# Designing a minibinder against Buchnera FliJ

The target was FliJ from Buchnera aphidicola, a helical protein of the flagellar export apparatus.

Target sequence: MRNKNVIFSILEKREKFKLINDIVKIKNLYEKKTKDIQQLKILNNYQSEYIKTIQMKKILGIHINQWKNYNNFISVLQKIIIDNKRMINRNQKIIEENLKKWFIRHNKIKYWKNLNIKNSKKILQIKKIKQQICSDNYAQLESIKKGDYFNVKNY

Starting binder, 66 residues: MAELLRELTPVTAEQARQTFSDPGRRRRGERRLARLAAEARRLPEGDYSGLIAIIRLHIELVKAAP

Predicted structure:
């Protein structure tokens, strides 16, 4: 009975340690996601600004070497934006996987905690029964002693 | 990349416009940004904070051009 509580406690503590690691990992993933989304906003704004600026320069006239450089830079912006979107999507999938792991571990902890509670209640119930038996035995002994004292003659 | 960033990192937008008003400095800046753009195409997915600064500088360089 006591060995079961020790085992359940050890298993619960082990899973709680792993649960803390899961939470830290999930928190770090959300922080990265937030940074990547903010980065995407900045990149989209810069792309819009760059396109407007180039259109104005085109009206005023630009050299062919400048046009080539501007087009190359647009390509870089597009690649970075696409890569950033892919990173956000990949990170979201990892978050979802880690949340599933967290949930499974949470349920394992709850299960072993409930088993520990059940066993502790069983131990307490047995202790109460033993205490009642001892009290009954003592009352019976006191009744016997009083009867014996009454009947004993000085001899 | 760090060396190129240092060369193209103005203190303010106004200082960038003043710096890139000179045709020689502007042409050199354009050449270095083209190299960074080529290198950026080969960058793995990651933290683009340094490259974002380069993009901002390039926008200011284009604005300063006649």
């Amino acid at each position: 009975m006591r060995n079961k509580n020790v085992i359940f406690s050890i298993l619960e503590k082990r899973e709680k340690f792993k649960l803390i690691n899961d939470i830290v990992k999930i928190k770090n993933l959300y922080e990265k996601k937030t940074k990547d989304i903010q980065q995407l906003k900045i990149l989209n704004n810069y792309q819009s600004e760059y396109i407007k600026t180039i259109q104005m320069k085109k009206i005023l006239g630009i050299h062919i070497n400048q046009w080539k450089n501007y087009n190359n830079f647009i390509s870089v912006l597009q690649k970075i934006i696409i890569d950033n979107k892919r990173m956000i999507n990949r990170n979201q999938k990892i978050i979802e996987e880690n949340l599933k792991k967290w949930f499974i571990r949470h349920n394992k902890i709850k299960y072993w905690k409930n088993l520990n509670i059940k066993n502790s209640k069983k131990i307490l119930q047995i202790k109460k029964i033993k205490q009642q038996i001892c009290s009954d035995n003592y009352a019976q002994l006191e009744s016997i002693k009083k009867g014996d004292y009454f009947n004993v003659k000085n001899y | 990349m760090a060396e190129l960033l240092r060369e193209l990192t103005p203190v303010t937008a106004e200082q960038a416009r003043q710096t890139f008003s000179d045709p020689g400095r502007r042409r050199r800046g354009e050449r270095r940004l083209a190299r960074l753009a080529a290198e950026a195409r080969r960058l793995p997915e990651g933290d683009y904070s340094g490259l974002i600064a380069i993009i901002r500088l390039h926008i200011e360089l284009v604005k300063a051009a006649p």

The site was a helical surface of FliJ with an aromatic and aliphatic middle (Leu43, Tyr46, Tyr50, Tyr70, Phe73, Leu77, Ile80) and a polar rim (Gln39, Glu49, Lys57, Lys79, Asp83). The starting binder lay along it mainly through helix 3, with further contacts from helix 2 and the loops. All structures and outcomes here were computed, and none was tested in the laboratory. Each candidate was made from, and compared with, the current lead, meaning the best design up to that point.

## The rim around target Gln39 and Asp83

The first candidate, p.Glu45Tyr, replaced a loop glutamate that formed a salt bridge with target Arg90 and lay against Met87 and the like-charged Asp83. The change left the binder's predicted hold about as it was. The tyrosine hydrogen-bonded to target Asp36, Gln39 and Asn84 while staying against Asp83 and Met87. The new bonds and relief of repulsion may only have offset the lost salt bridge, and the change was not kept.

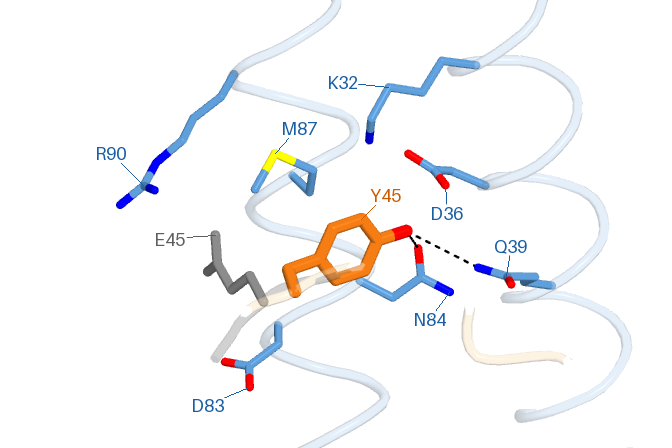
Binder p.Glu45Tyr, with the old side chain gray, the new one orange, and target residues including Asp36, Asp83 and Arg90 blue. Dashes in these pictures mark polar contacts in a single prediction; the text follows the consensus of the predictions, so the two can differ.

In helix 2, p.Arg41Met removed a hydrogen bond to the backbone of target Asn72. This candidate's predicted affinity stayed about level with the current lead. Methionine rested on target Lys79 and Ile80, while binder Tyr48 exchanged its contact with Ile80 for one with Asn84. Contacts seemed to have been redistributed without net benefit.

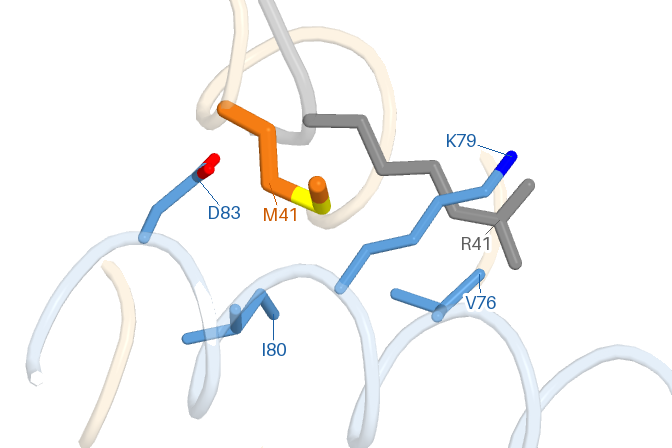
Binder p.Arg41Met near target Val76, Lys79 and Ile80, with the old binder laid onto the new pose.

In helix 3, p.Ile52Met changed a residue seated against target Gln39, Leu43 and Tyr46. According to the prediction, the candidate bound much like the current lead. Methionine kept those partners and also reached Ile42, suggesting that either hydrophobic side chain could fill this space. The starting design remained the lead.

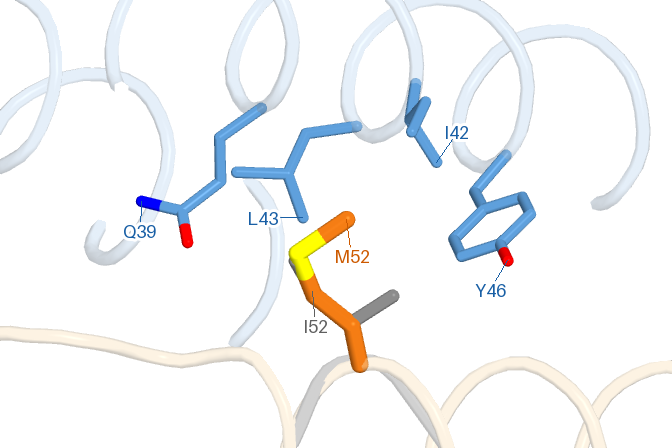
Binder p.Ile52Met among target Gln39, Ile42, Leu43 and Tyr46.

## Helix 3 and the C-terminal tail

The next candidate was p.Glu45Asp/p.Ile54Thr/p.Val62Leu. Binder Glu45 had contacted target Asp83, Met87 and Arg90, and Ile54 had no consistent partner. Val62, late in helix 3, had sat against target Thr53, Lys57 and Tyr70, its backbone hydrogen-bonded to Lys57. The combination was flagged as probably looser than the current lead in the prediction. It could not be placed reliably on FliJ. Crowding by leucine or a helix weakened by threonine was plausible, but no single change could be blamed.

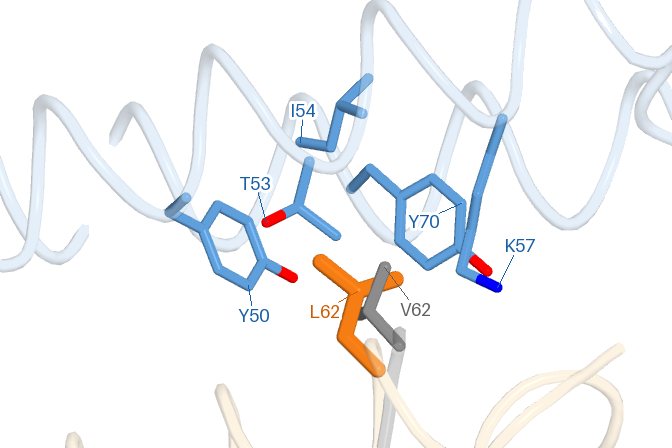
Binder p.Val62Leu near target Tyr50, Thr53, Lys57 and Tyr70.

The change p.Pro66Tyr altered the binder's last residue, which only grazed target Lys57. Our model estimated that it diminished binding. No dependable arrangement of the complex emerged, and so faint an original contact did little to explain the loss.

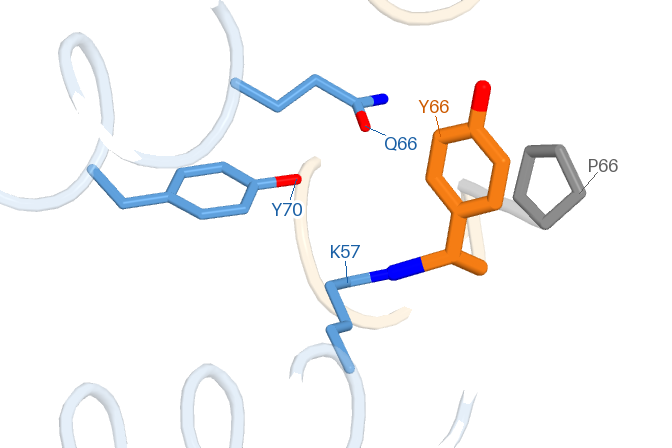
Binder p.Pro66Tyr near target Lys57, Gln66 and Tyr70.

With p.Val62Pro, the valine beside target Thr53, Lys57 and Tyr70 was changed alone. This left the predicted hold far looser than that of the current lead. The binder's position became uncertain. Proline lacks the amide hydrogen needed for helical bonding, so it may have distorted the turn that presented the binder's backbone to Lys57.

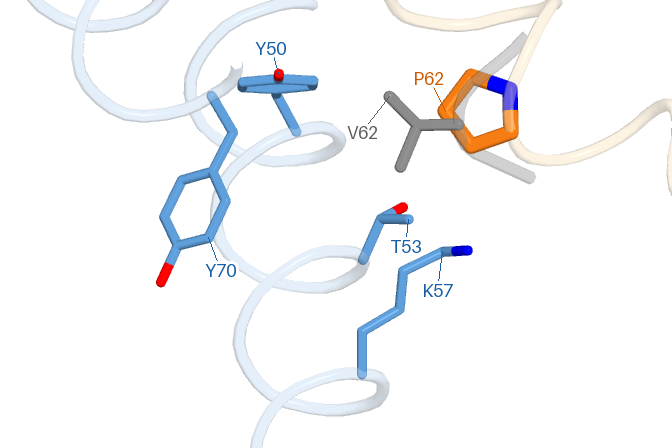
Binder p.Val62Pro beside target Tyr50, Thr53, Lys57 and Tyr70.

The change p.Ile52Glu put an acid in place of the isoleucine lying on target Gln39, Leu43 and Tyr46. Predicted affinity sank below that of the current lead. No clear binding mode was found. Since methionine had been tolerated here, the likely cost was partly burying a charge against a nonpolar patch.

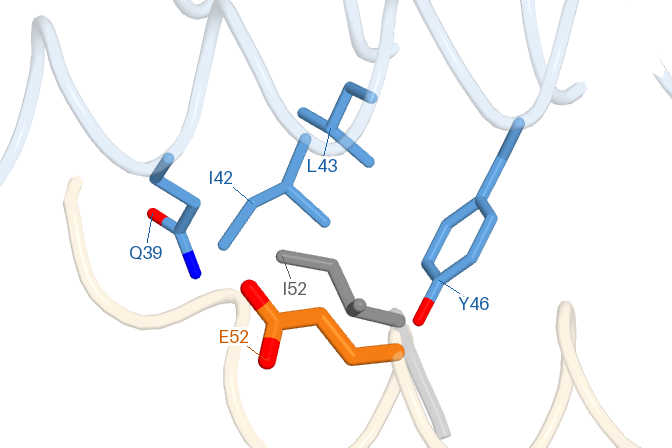
Binder p.Ile52Glu among target Gln39, Ile42, Leu43 and Tyr46.

## In and around the aromatic middle

In helix 1, p.Val11Leu changed a residue with no persistent target contact. According to the prediction, this candidate bound better than the current lead. Leucine had no regular partner either, but binder Glu30 gained a hydrogen bond to target Asn69, and binder His58 reached target Tyr70. The effect was presumably indirect, perhaps through leucine's greater helix preference or altered packing within the binder. The change was carried forward.

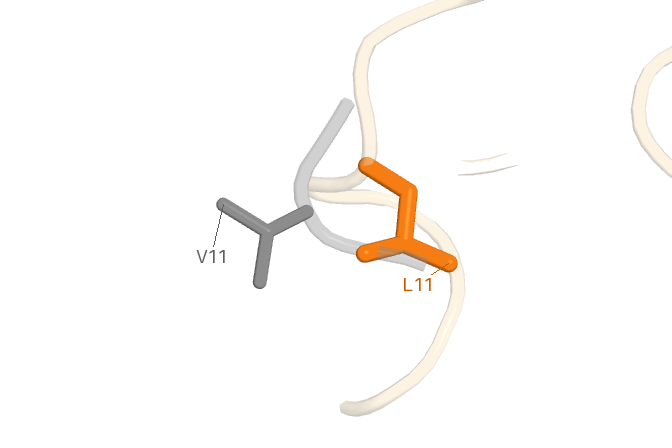
Binder p.Val11Leu, with no target residue close enough to be drawn.

Next came p.Ile54Leu, at a helix 3 residue that now touched target Phe73. The prediction flagged it as probably looser than the current lead. Leucine made no lasting target contact, the recently gained contacts with Asn69 and Tyr70 disappeared, and binder Ala37 left Phe73. Binder Ile55 gained Phe73 and binder Arg56 paired with target Glu49, apparently without compensating. Moving the side chain's branch point may have altered how the helices sat.

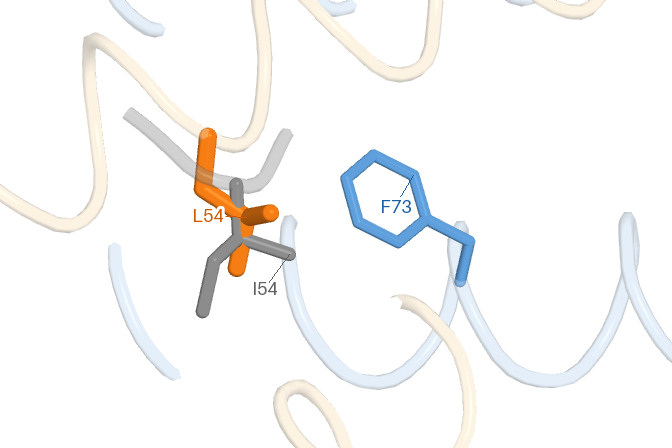
Binder p.Ile54Leu beside target Phe73.

The change p.Arg56Lys kept the positive charge of a helix 3 residue lying against target Tyr46. Our model estimated that it weakened binding. Lysine still touched Tyr46, so the contacts offered no explanation, although arginine's flat guanidinium group may have suited the ring better.

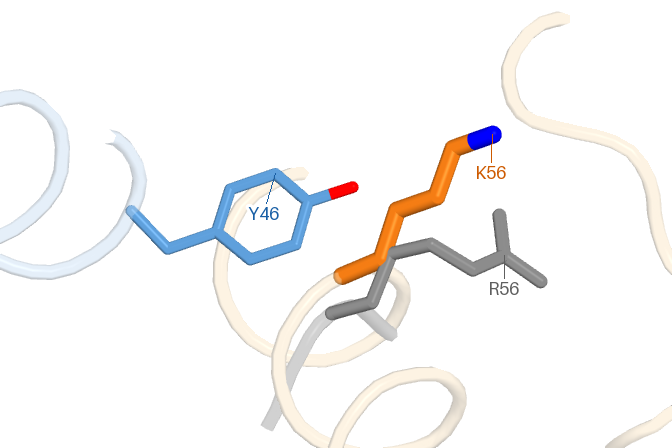
Binder p.Arg56Lys beside target Tyr46.

The candidate p.Glu30Ser/p.Ile55Tyr/p.His58Phe spanned helices 2 and 3. Binder Glu30 had hydrogen-bonded to target Asn69, and Ile55 had lain on target Tyr46, Val76 and Leu77. His58 had sat among target Tyr50, Tyr70 and Phe73, hydrogen-bonded to Tyr50. Together the changes left the predicted hold far tighter than that of the current lead.

Ser30 had no stable target partner. Tyr55 contacted target Leu43, Tyr46, Phe73 and Leu77 and hydrogen-bonded to the Gln47 backbone, while Phe58 met target Tyr50, Asn69 and Phe73. The binder also shifted, bringing its helix 1 residue Leu4 onto target Lys79, Ile80 and Asp83 and giving up some contacts, including that of its Leu51 with Ile80. A nonpolar ring among the target's aromatics and the recruitment of helix 1 could both have helped, but this candidate did not separate the changes. All three were carried forward.

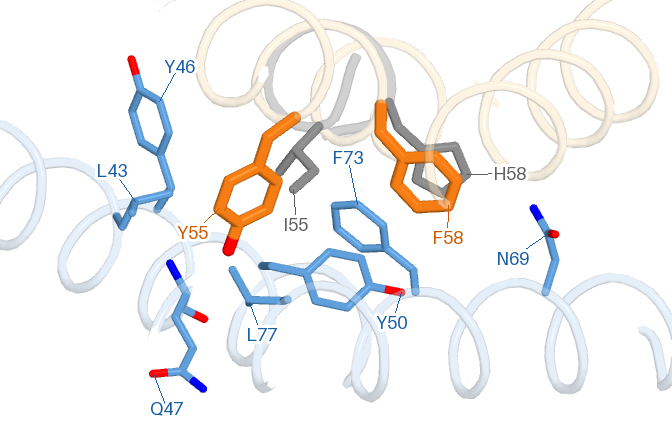
Binder p.Ile55Tyr/p.His58Phe among target residues including Tyr46, Tyr50, Phe73 and Leu77.

## The surface around target Tyr50 and Lys57

In the tail, p.Ala65Ser changed a residue whose backbone hydrogen-bonded to target Lys57. The candidate's predicted affinity fell far below that of the current lead. Its placement was unresolved. Serine could in principle have made the same backbone bond, so the contacts did not account for so large a loss.

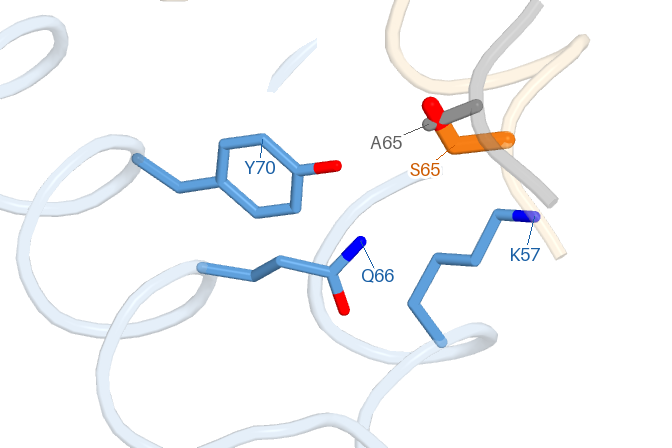
Binder p.Ala65Ser near target Lys57, Gln66 and Tyr70.

The candidate p.Gly46Lys/p.Phe58Met/p.Lys63Val replaced a loop glycine that skimmed target Asp36, Gln39 and Met87, the ring against target Tyr50, Asn69 and Phe73, and a helix 3 lysine salt-bridged to target Glu49. According to the prediction, it bound far worse than the current lead. No trustworthy complex resulted. Losing glycine's backbone freedom, the aromatic packing or the charge pair could each have contributed.

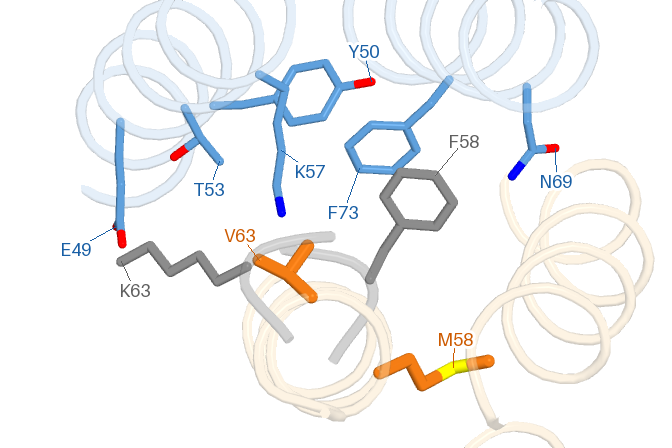
Binder p.Phe58Met/p.Lys63Val near target Glu49, Tyr50 and Phe73, with the candidate laid onto the earlier design's pose.

With p.Phe58Asp, only the ring contacting target Tyr50, Asn69 and Phe73 was replaced. The computed result flagged it as probably looser than the current lead. Aspartate retained only Phe73, and among other rearrangements binder Gln18 lost a hydrogen bond to the backbone of target Asn65. A short, charged side chain was probably a poor cover for this aromatic surface.

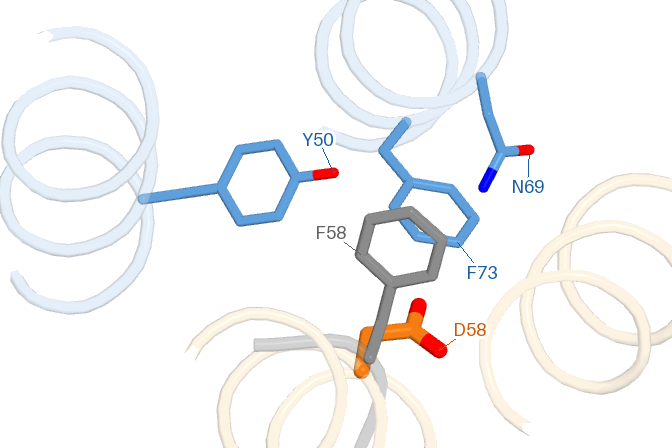
Binder p.Phe58Asp beside target Tyr50, Asn69 and Phe73.

## The faces of helices 1 and 3

The candidate p.Leu4Tyr/p.Glu7Trp/p.Leu11Arg altered helix 1. Binder Leu4 had rested on target Lys79, Ile80 and Asp83, and Glu7 had touched target Val76 and salt-bridged to Lys79. Leu11 by now lay on target Asn72 and Val76, with a backbone hydrogen bond to Asn69. Our model estimated that the combination greatly diminished binding. The binder had no well-defined position. Bulky rings, a lost salt bridge and a new charge beside Val76 were all possible causes, and none was isolated.

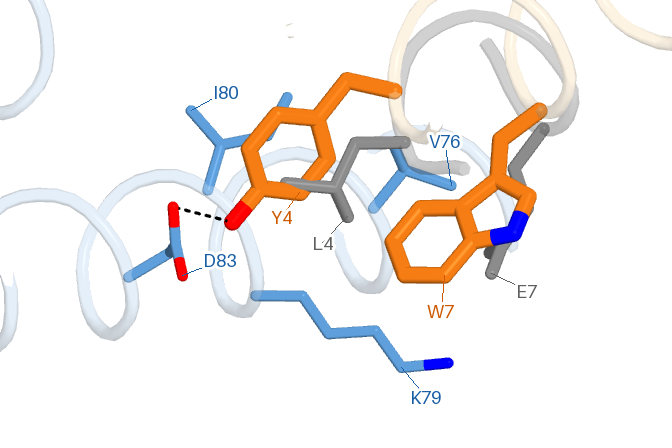
Binder p.Leu4Tyr/p.Glu7Trp near target Val76, Lys79, Ile80 and Asp83.

The change p.Tyr55Ile restored the original residue in place of the tyrosine that contacted target Leu43, Tyr46, Phe73, Leu77 and the Gln47 backbone. It left the predicted hold tighter than that of the current lead. Isoleucine lay on target Tyr46, Phe73, Leu77 and Ile80, and binder Leu51 regained Ile80. A compact hydrophobic fit was apparently worth more than the tyrosine's hydrogen bond. This also suggested that the earlier gain had come from p.Glu30Ser, p.His58Phe or both. The reversion was kept.

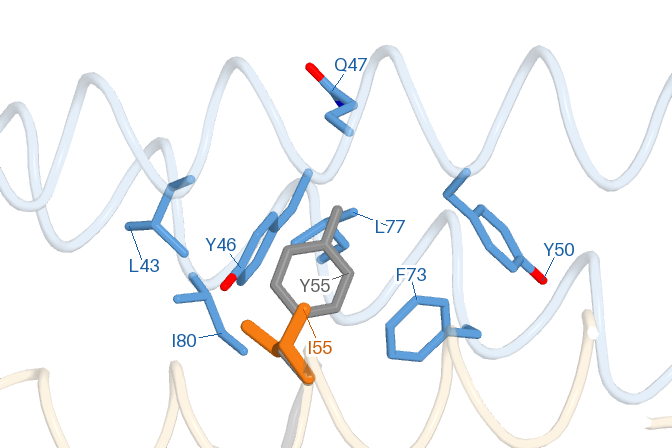
Binder p.Tyr55Ile among target residues including Tyr46, Phe73, Leu77 and Ile80.

The candidate p.Met1Tyr/p.Leu4Ala/p.Val62Trp changed both ends of the binder. Met1 had only brushed target Asp83, Leu4 had covered target Lys79, Ile80 and Asp83, and Val62 had sat against target Tyr50 and Tyr70 with its backbone bonded to Lys57. Predicted affinity dropped far below that of the current lead. The complex could not be modelled with confidence. Alanine may have been too small and tryptophan too large, though their effects could not be told apart from each other or from that of Tyr1.

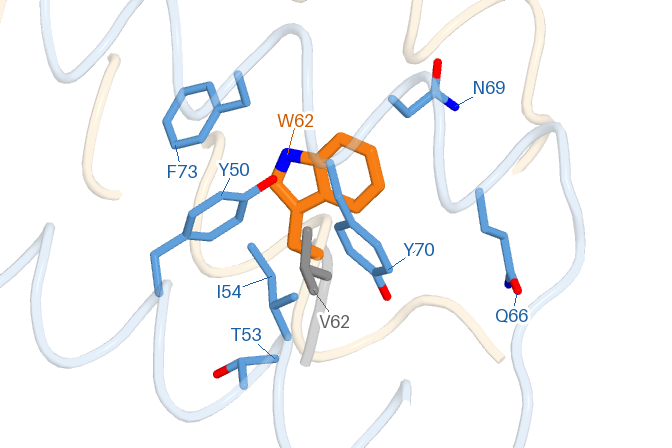
Binder p.Val62Trp near target residues including Tyr50, Thr53, Tyr70 and Phe73.

## The whole interface

The best design overall was the one produced by the reversion at position 55, and it differed from the start by p.Val11Leu/p.Glu30Ser/p.His58Phe. It was predicted to bind far better than the starting binder, with a confidently modelled interface.

Final sequence: MAELLRELTPLTAEQARQTFSDPGRRRRGSRRLARLAAEARRLPEGDYSGLIAIIRLFIELVKAAP

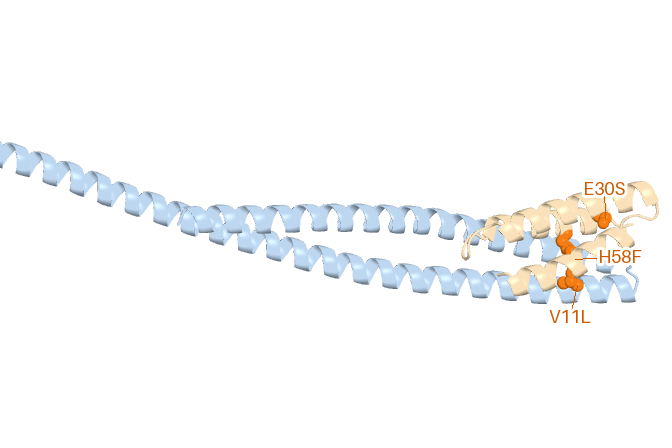
The final complex, with the target pale blue, the binder pale orange and the side chains that differ from the start as orange spheres.

The predictions favored a hydrophobic helix 3 face along FliJ's aromatic middle. Binder position 52 accepted isoleucine or methionine against target Leu43 and Tyr46, position 55 preferred isoleucine to tyrosine, and position 58 preferred phenylalanine to aspartate beside target Tyr50 and Phe73. Binder Tyr48, Leu51 and Ile59 extended this face but were never varied. At its edges, Ile54 did better than leucine and Arg56 better than lysine, with Arg56 and Lys63 pairing with target Glu49.

The favored designs also laid helix 1 on the target. In the best of them, binder Leu4, Leu8 and Leu11 covered the stretch from target Asn72 to Asp83, binder Glu7 paired with target Lys79, and binder Gln15 hydrogen-bonded to target Asn69. At the far end, the compact binder residues Val62 and Ala65 offered their backbones to target Lys57.

The predictions argued against acids at binder positions 52 and 58, against proline at 62, and for caution at the C-terminus and on the helix 1 face, since every candidate altering Leu4, Val62, Ala65 or Pro66 fared worse. New rim contacts from positions 41 and 45 brought no clear gain. What they favored overall was well-fitted nonpolar side chains in the middle of the site, with complementary charges along its border.